A helical minibinder against a heptose bisphosphate phosphatase

Target, D,D-heptose 1,7-bisphosphate phosphatase from an unclassified member of the Lentisphaerota: MSSAGRPCVFFDRDGIVNRAPESRYVTRWEDFHLNPEFVEALREVRDLGLPAVVVTNQKCVAVGIMTEDAVRAIHQRLMDVLRRDHAVELLDILFCPHGDDTCACRKPNPGMLLEAARRHGIDLAASWMIGDQPRDVEAGCRAGCRTILVAEGPDAAGADHHVQTLDELVKRLPGWLKPEGGG
Starting design, a minibinder of 90 residues: MTKAEQRRKALRELLRELERSSDPRKWKRIAFKAVEIAYEAVVDAGASFKGFNKLLEIWDKARREGNLKEKKEYVREYVEGFAKLVESLE

Predicted structure:
Amino acid sequence: MSSAGRPCVFFDRDGIVNRAPESRYVTRWEDFHLNPEFVEALREVRDLGLPAVVVTNQKCVAVGIMTEDAVRAIHQRLMDVLRRDHAVELLDILFCPHGDDTCACRKPNPGMLLEAARRHGIDLAASWMIGDQPRDVEAGCRAGCRTILVAEGPDAAGADHHVQTLDELVKRLPGWLKPEGGG
Amino acid sequence: MTKAEQRRKALRELLRELERSSDPRKWKRIAFKAVEIAYEAVVDAGASFKGFNKLLEIWDKARREGNLKEKKEYVREYVEGFAKLVESLE
């Protein structure tokens, strides 16, 4: 058990991993449109020897549109596709099934980041949270991560880094992730 | 020593370390370590996260106002809040 913990790159799902759904929720795999830019970013993360974790609010469970098992099935299919078709992988995918603030996990609360750290020995202070909404930045800040916002327009959330597009993220990310003093 | 006792001891030590330090980077790391300890305590106790979530709002307000790095008082309130929360879970 490492006392130092390891850095990790956290990604929001909708709008980062997959195209943001037009109908509010991705309810079937056929509606899950993997972003090529995310695959590219994940390759950069892999090439730097860093693990990646996805954290996502899935209110569709609380409103009764999907079961937790249905969400897990989509996430298992995603992990299989990434590994089989793209030679990349995710360490974990955590989701919040809740619709209110009594849980720790629903972003902007940091519980999914804290739980990933607990499970996997992650050093959150050396980690990044990447998302396209202010609540992603806020969850990262509350957990002590460095933050990257991917969104058009001004950064009202105060992220440590801000890019307008996923393509720009891919170009800039390796420079931000490199460990100091190392190669 | 029980996990509960270990956590209380760790939080008290973080408070002592905070008082001895004049380095805002260290204050920030102390604050986040307190969050991690409290999170584990609430998980292990099976307790509500309402109190935990409320304490997180202190950090949000300090960050939004741009004062956290320069205001040891906010960090102390934050860490003390988590220490009291953990004590209440006994």

The target sequence may be a single domain of the full protein. The enzyme removes a phosphate from a heptose sugar on the route to bacterial lipopolysaccharide. Every structure and binding outcome described here is the output of computer prediction, and none has been measured in a laboratory.

The site on the target combines a loop, D101 to A104 with N109, and helical residues P110, G111, L114, E115 and R118. Beside these lies a second patch formed by E138, C141, R142, A143 and G144. The binder covers the site with its second and third helices. From helix 2, F32 rests on R142, A143 and G144, V35 and Y39 contact L114, Y39 also hydrogen-bonds to E115, and E40 lies against R118. From helix 3, F49 contacts A104, F52 contacts L114 and L56 contacts P110. The side chain of N53 hydrogen-bonds to the backbone of D101 and C103. Two charged binder residues complete the interface: D60 forms a salt bridge with R142 although the like charge of E138 is close by, and R63 forms a salt bridge with E138.

If the starting design is edited by E40A, it is predicted to bind the target more strongly. E40, on binder helix 2, lies against target R118, whereas A40 hardly meets it. Elsewhere, binder E36 gains a contact with target L124. The contacts do not explain why giving up a charge opposite to that of R118 helps. The mutation is kept, and the E40A design becomes the reference.

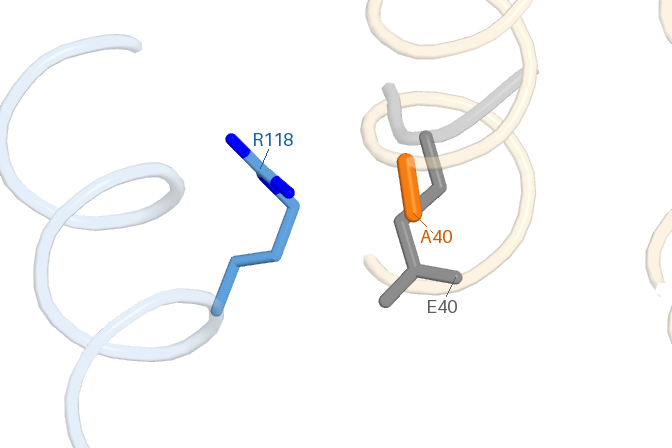
Close-up of E40A, with the old side chain in gray, the new one in orange and target residue R118 in blue. Only one of the repeated predictions is pictured each time, with dashes for its possible hydrogen bonds; some don't hold up in repeat predictions, and the text doesn't count them.

With F49R + F52I, both on helix 3, the overall complex is predicted to be far more loosely bound than the reference. The binder settles differently on the target. R49 finds no lasting partner where F49 met A104, and I52 touches C103 instead of L114. N53 loses its hydrogen bond to the backbone of C103, and L56 moves from P110 to T102 and C103. A likely reason is that a charged side chain suits the small, nonpolar A104 poorly, but the two mutations are not separated. The reference stands.

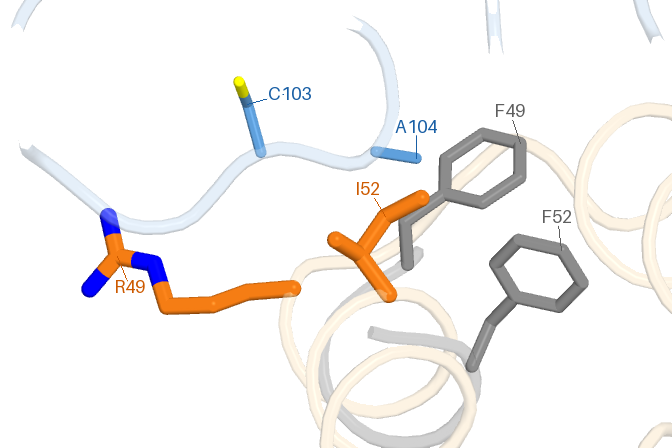
Close-up of F49R and F52I, with the old binder laid onto the new pose and target residues C103 and A104 drawn.

Predicted binding strength for the V43Y variant is lower than for the reference. V43 sits on helix 2 and only grazes target E115 and R118, while Y43 lies firmly against R118. The added contact brings no predicted benefit, perhaps because the much larger side chain is hard to accommodate here. The mutation is dropped.

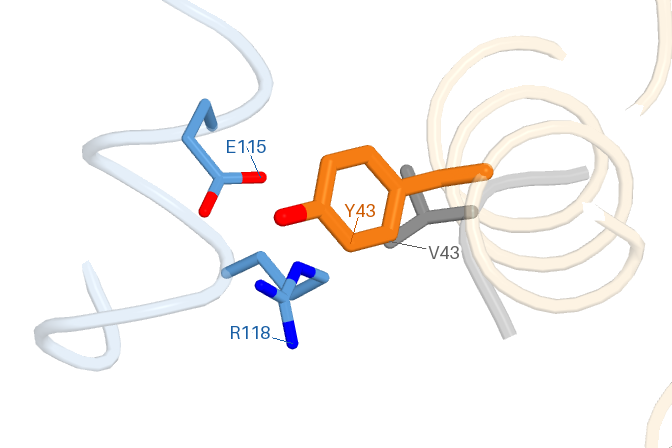
Close-up of V43Y with target residues E115 and R118.

Predicted affinity for the target after A40E + K54R is reduced relative to the reference. E40 regains its contact with target R118, and binder R64 gains a salt bridge with E138. Position 54, on helix 3, has no lasting target contact with either side chain. The contacts therefore do not account for the loss, though it agrees with the earlier gain from alanine at position 40. Neither mutation is carried forward.

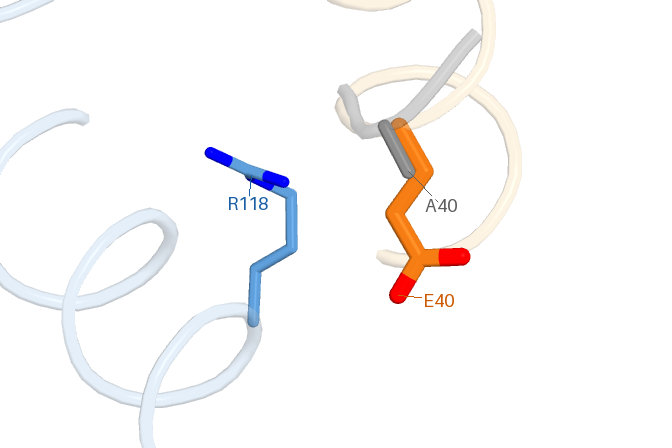
Close-up of A40E with target residue R118.

If the reference is edited by A40Q + F49L, it is predicted to bind the target far less strongly. Q40 grazes R118 much as A40 does, and L49 still contacts A104. N53 even adds a contact and a hydrogen bond to the backbone of A104, and L56 reaches N109. The listed contacts do not show the cause; the loss of an aromatic ring at position 49 is one possibility, but A40Q changes alongside it. The reference is unchanged.

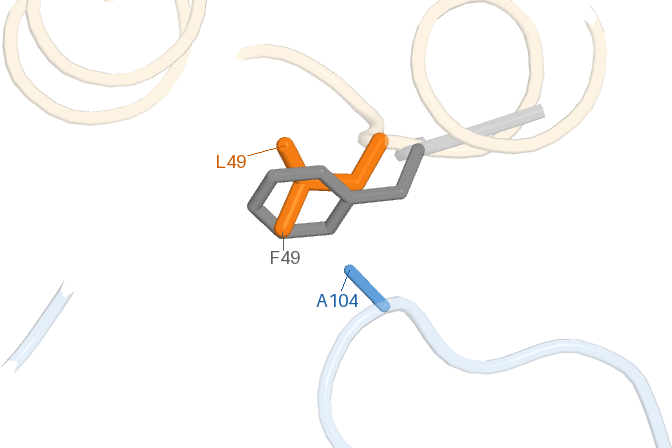
Close-up of F49L with target residue A104.

With E36Q, on helix 2, the overall complex is predicted to be more tightly bound than the reference. Both E36 and Q36 contact target L124, while binder L56 gains R142 and R63 gains C141. Glutamine is close to glutamate in size but uncharged, which probably suits a greasy leucine better. The mutation is kept, and the reference now carries E40A and E36Q.

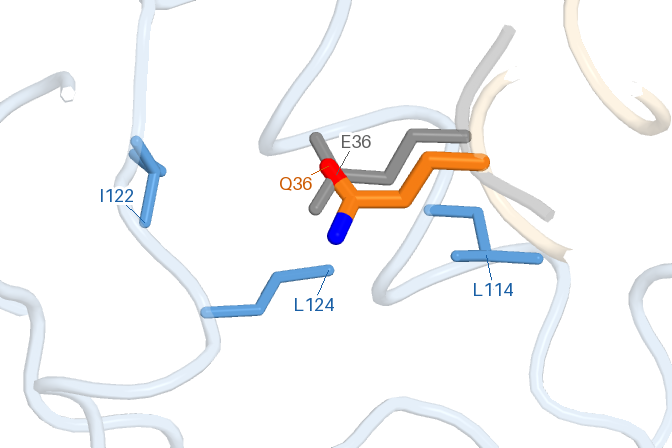
Close-up of E36Q with target residues L114, I122 and L124.

Predicted binding strength for the Y39W + E57D variant is far lower than for the reference. On helix 2, W39 keeps the hydrogen bond to E115 and the contact with L114, adds A104 and G111, and loses R118. On helix 3, D57 forms a salt bridge with R142, which E57 only grazes, while L56 loses its contact with R142. The contacts look at least as rich as before and do not explain the drop; the greater bulk of tryptophan may fit poorly, but the pair is tested only together. Both mutations are dropped.

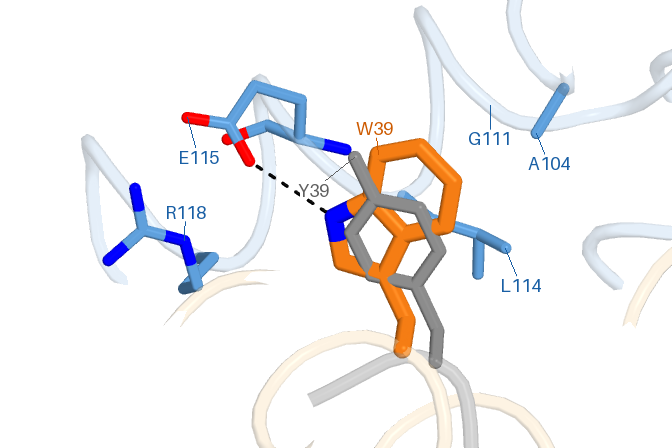
Close-up of Y39W with target residues A104, G111, L114, E115 and R118.

Predicted affinity for the target after F49Y + W59E, both on helix 3, is far below that of the reference. Y49 still contacts A104. In the reference, the side chain of W59 hydrogen-bonds to the backbone of C141 and lies against R142, whereas E59 merely grazes R142. L56 also leaves R142, and R63 gains a salt bridge with E138. The loss of the large aromatic surface at position 59 probably matters, though F49Y may contribute. The reference stands.

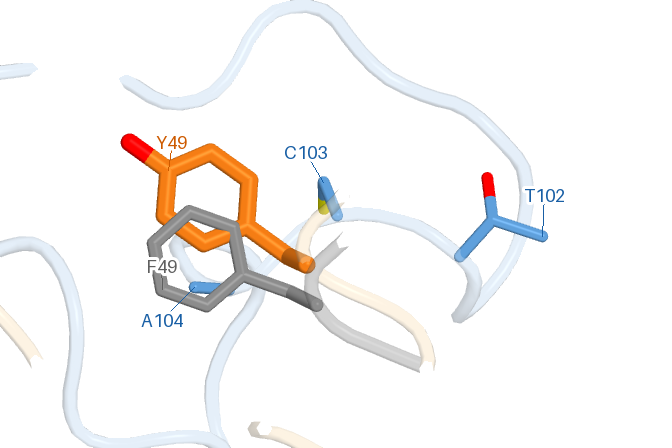
Close-up of F49Y with target residues T102, C103 and A104.

If the reference is edited by F49L + L56V, again on helix 3, it is predicted to bind the target far less strongly. L49 still meets A104, V56 still meets P110 and R142, and R63 gains a salt bridge with E138. No listed contact is lost. Both new side chains are smaller, so reduced nonpolar surface is a plausible cause, but the shares of the two mutations cannot be told apart. Neither is kept.

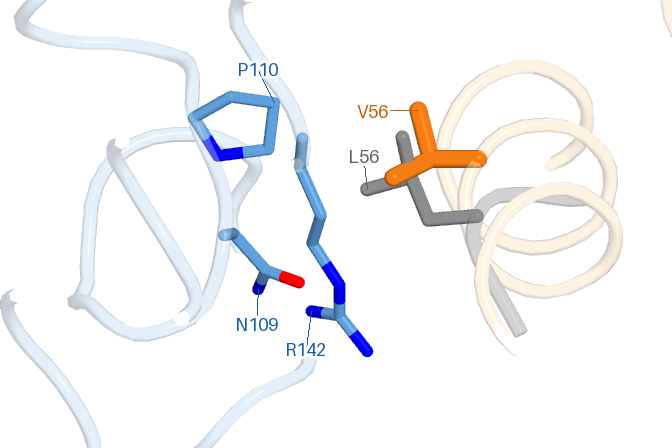
Close-up of L56V with target residues N109, P110 and R142.

With N53Y, the overall complex is predicted to be far more loosely bound than the reference. The side chain of N53, on helix 3, hydrogen-bonds to the backbone of target D101 and C103. Y53 gives up both bonds for one to the backbone of A104, and lies against A104, N109 and P110. The broader contact apparently does not repay the lost polar pairing. The mutation is dropped.

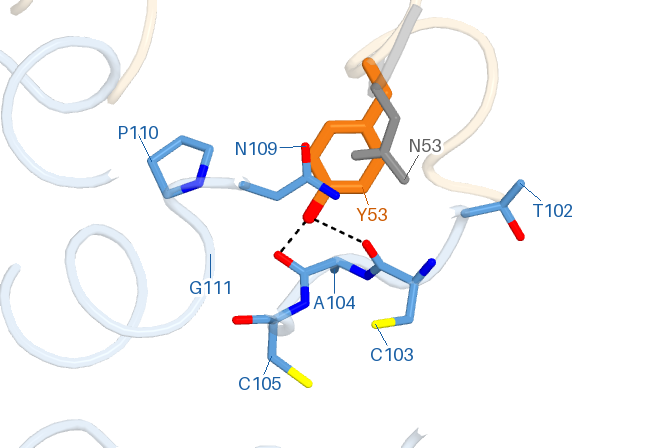
Close-up of N53Y with target residues T102, C103, A104, C105, N109, P110 and G111.

Predicted binding strength for the E73A variant is about level with the reference. Position 73 is on helix 4 and has no lasting target contact with either side chain, which probably explains the small effect. The mutation is not carried forward.

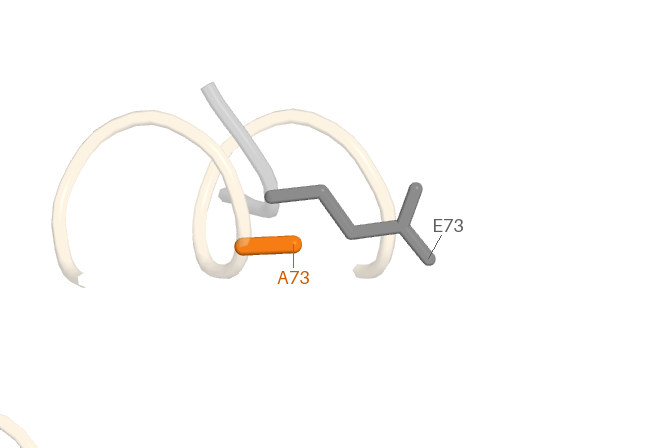
Close-up of E73A, where no target residue is close enough to be drawn.

Predicted affinity for the target after W59T is far lower than that of the reference. W59 hydrogen-bonds to the backbone of C141 and lies against R142; T59 holds neither. N53 also loses its bond to the backbone of D101, L56 its contact with R142, and R63 its contact with C141. Threonine is probably too small to replace the broad aromatic surface of tryptophan. The reference is unchanged.

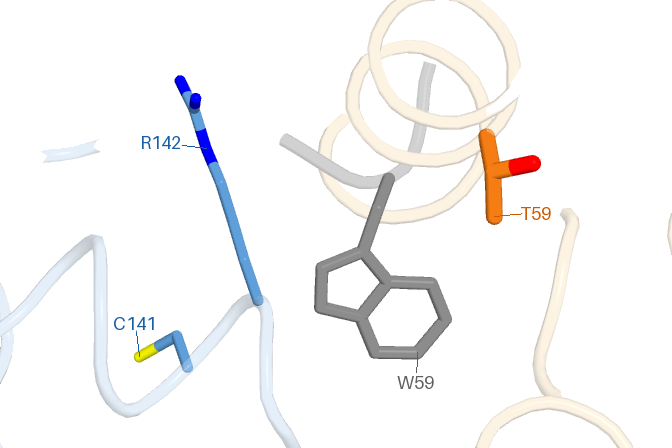
Close-up of W59T with target residues C141 and R142.

If the reference is edited by D60G, on helix 3, it is predicted to bind the target less strongly. D60 forms a salt bridge with target R142, and G60 makes no lasting contact. L56 loses R142 as well. Glycine has no side chain to offer the arginine a negative charge, which likely accounts for the loss. The mutation is dropped.

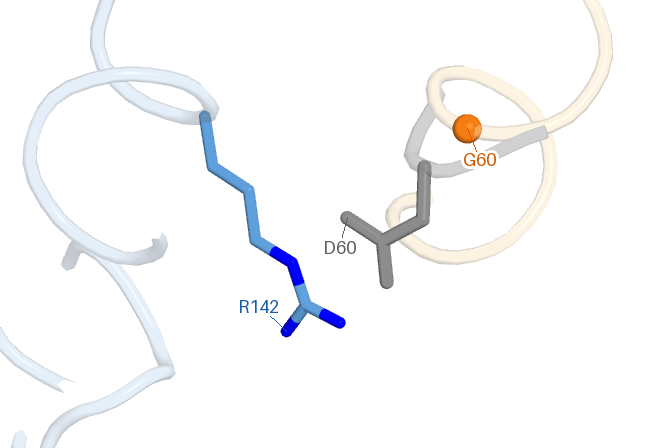
Close-up of D60G with target residue R142.

With N53I, the overall complex is predicted to be more loosely bound than the reference. I53 contacts T102, C103 and A104 but cannot keep the side-chain hydrogen bonds of N53 to the backbone of D101 and C103. F32 gains R142 and R63 gains a salt bridge with E138, while L56 loses R142. As with tyrosine at this position, the lost polar pairing is the likely reason. The reference stands.

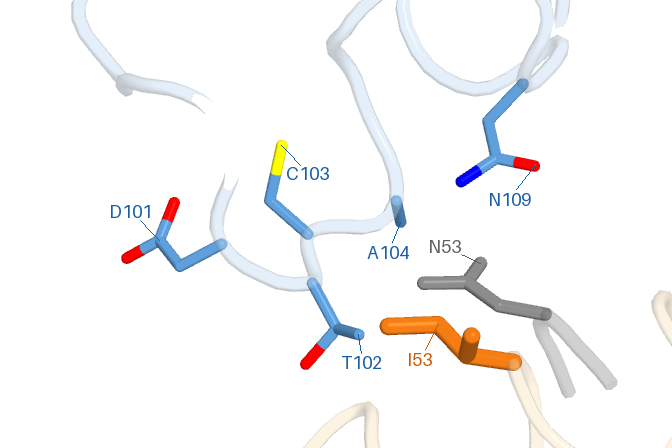
Close-up of N53I with target residues D101, T102, C103, A104 and N109.

Predicted binding strength for the Y78R variant is lower than for the reference. Y78, on helix 4, grazes target R142, and R78 has no lasting contact. D60 gains a packing contact with R142 and R63 a salt bridge with E138, but N53 loses its bond to the backbone of D101 and L56 loses R142. A second positive charge near R142 is probably unfavorable. The mutation is not kept.

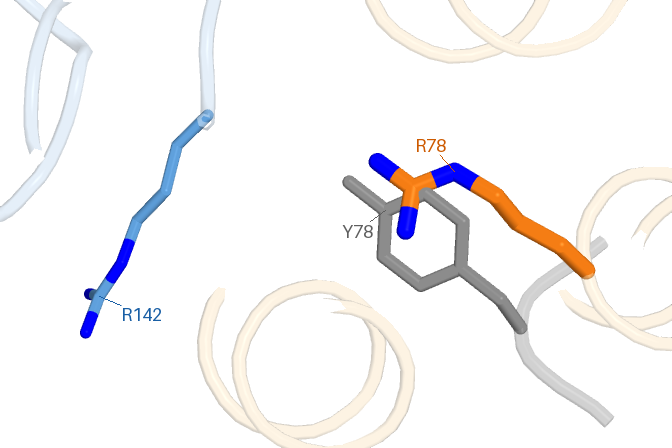
Close-up of Y78R with target residue R142.

Predicted affinity for the target after V35L + N67D is improved over the reference. On helix 2, L35 contacts L114 as V35 does, and Q36 loses its contact with L124. Position 67, in a loop, has no lasting target contact before or after. Leucine offers more nonpolar surface to L114, which may help, but N67D is not tested separately. Both mutations are kept, and the reference now carries V35L, E36Q, E40A and N67D.

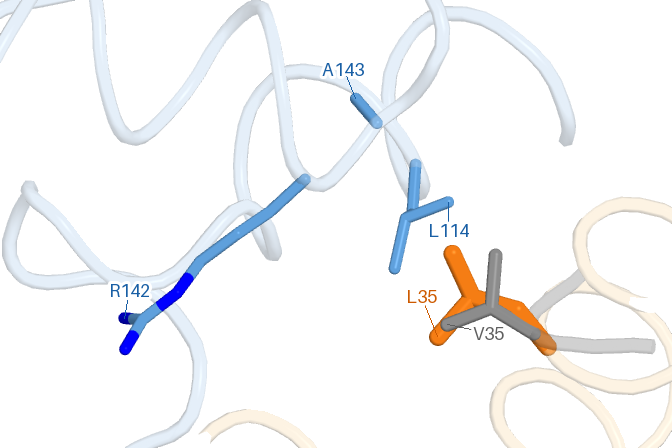
Close-up of V35L with target residues L114, R142 and A143.

If the reference is edited by F52Y, on helix 3, it is predicted to bind the target far less strongly. F52 lies against L114, while Y52 hardly meets it. The added hydroxyl makes the ring more polar, which probably suits a leucine poorly. The mutation is dropped.

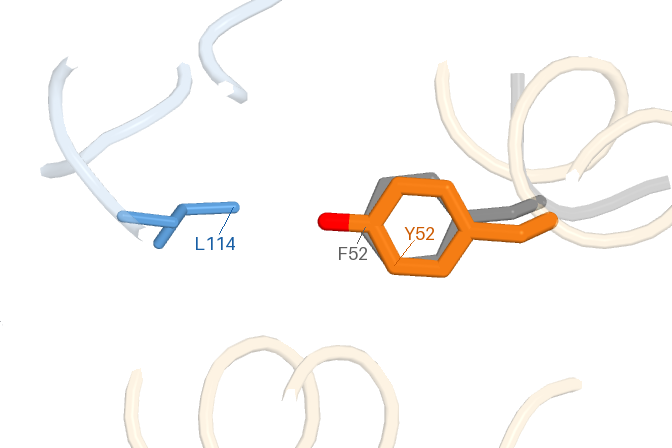
Close-up of F52Y with target residue L114.

The best design overall is therefore the one with V35L, E36Q, E40A and N67D, and its predicted binding is far stronger than that of the starting design: MTKAEQRRKALRELLRELERSSDPRKWKRIAFKALQIAYAAVVDAGASFKGFNKLLEIWDKARREGDLKEKKEYVREYVEGFAKLVESLE

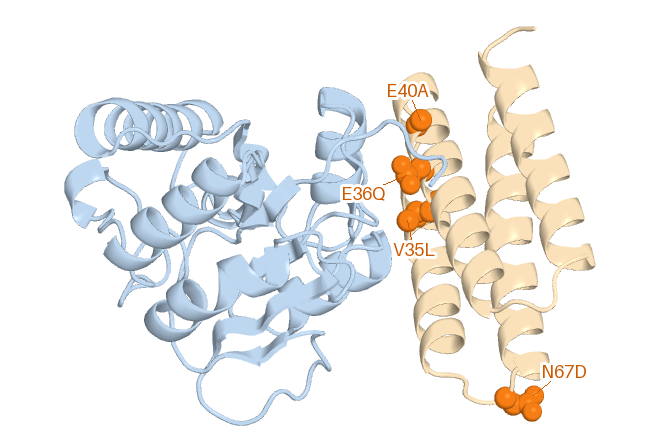
The whole final complex, with the target in pale blue, the binder in pale orange and the side chains that differ from the start shown as orange spheres.

For this target, the predictions favor a nonpolar core on L114, with phenylalanine at binder position 52 and leucine, more tentatively, at 35. Tryptophan at 59 suits C141 and R142, and small or acidic replacements are best avoided, although the acidic one is tested only beside F49Y. Position 53 needs a side chain that hydrogen-bonds to the loop backbone at D101 and C103, as asparagine does; bulkier tyrosine and isoleucine both fare worse. A negative charge at 60 answers R142, and an added positive charge at 78 is unfavorable. On helix 2, the predictions favor uncharged glutamine at 36, alanine rather than glutamate at 40, and valine rather than tyrosine at 43.

Other positions call for more caution. Phenylalanine at 49, tyrosine at 39 and leucine at 56 remain the safer choices, but their replacements are tested only in pairs. New contacts are also a poor guide by themselves: several weaker designs gain a salt bridge to E138 or touch more of the loop. The predictions favor keeping the established nonpolar and hydrogen-bonding contacts over adding new ones at their expense.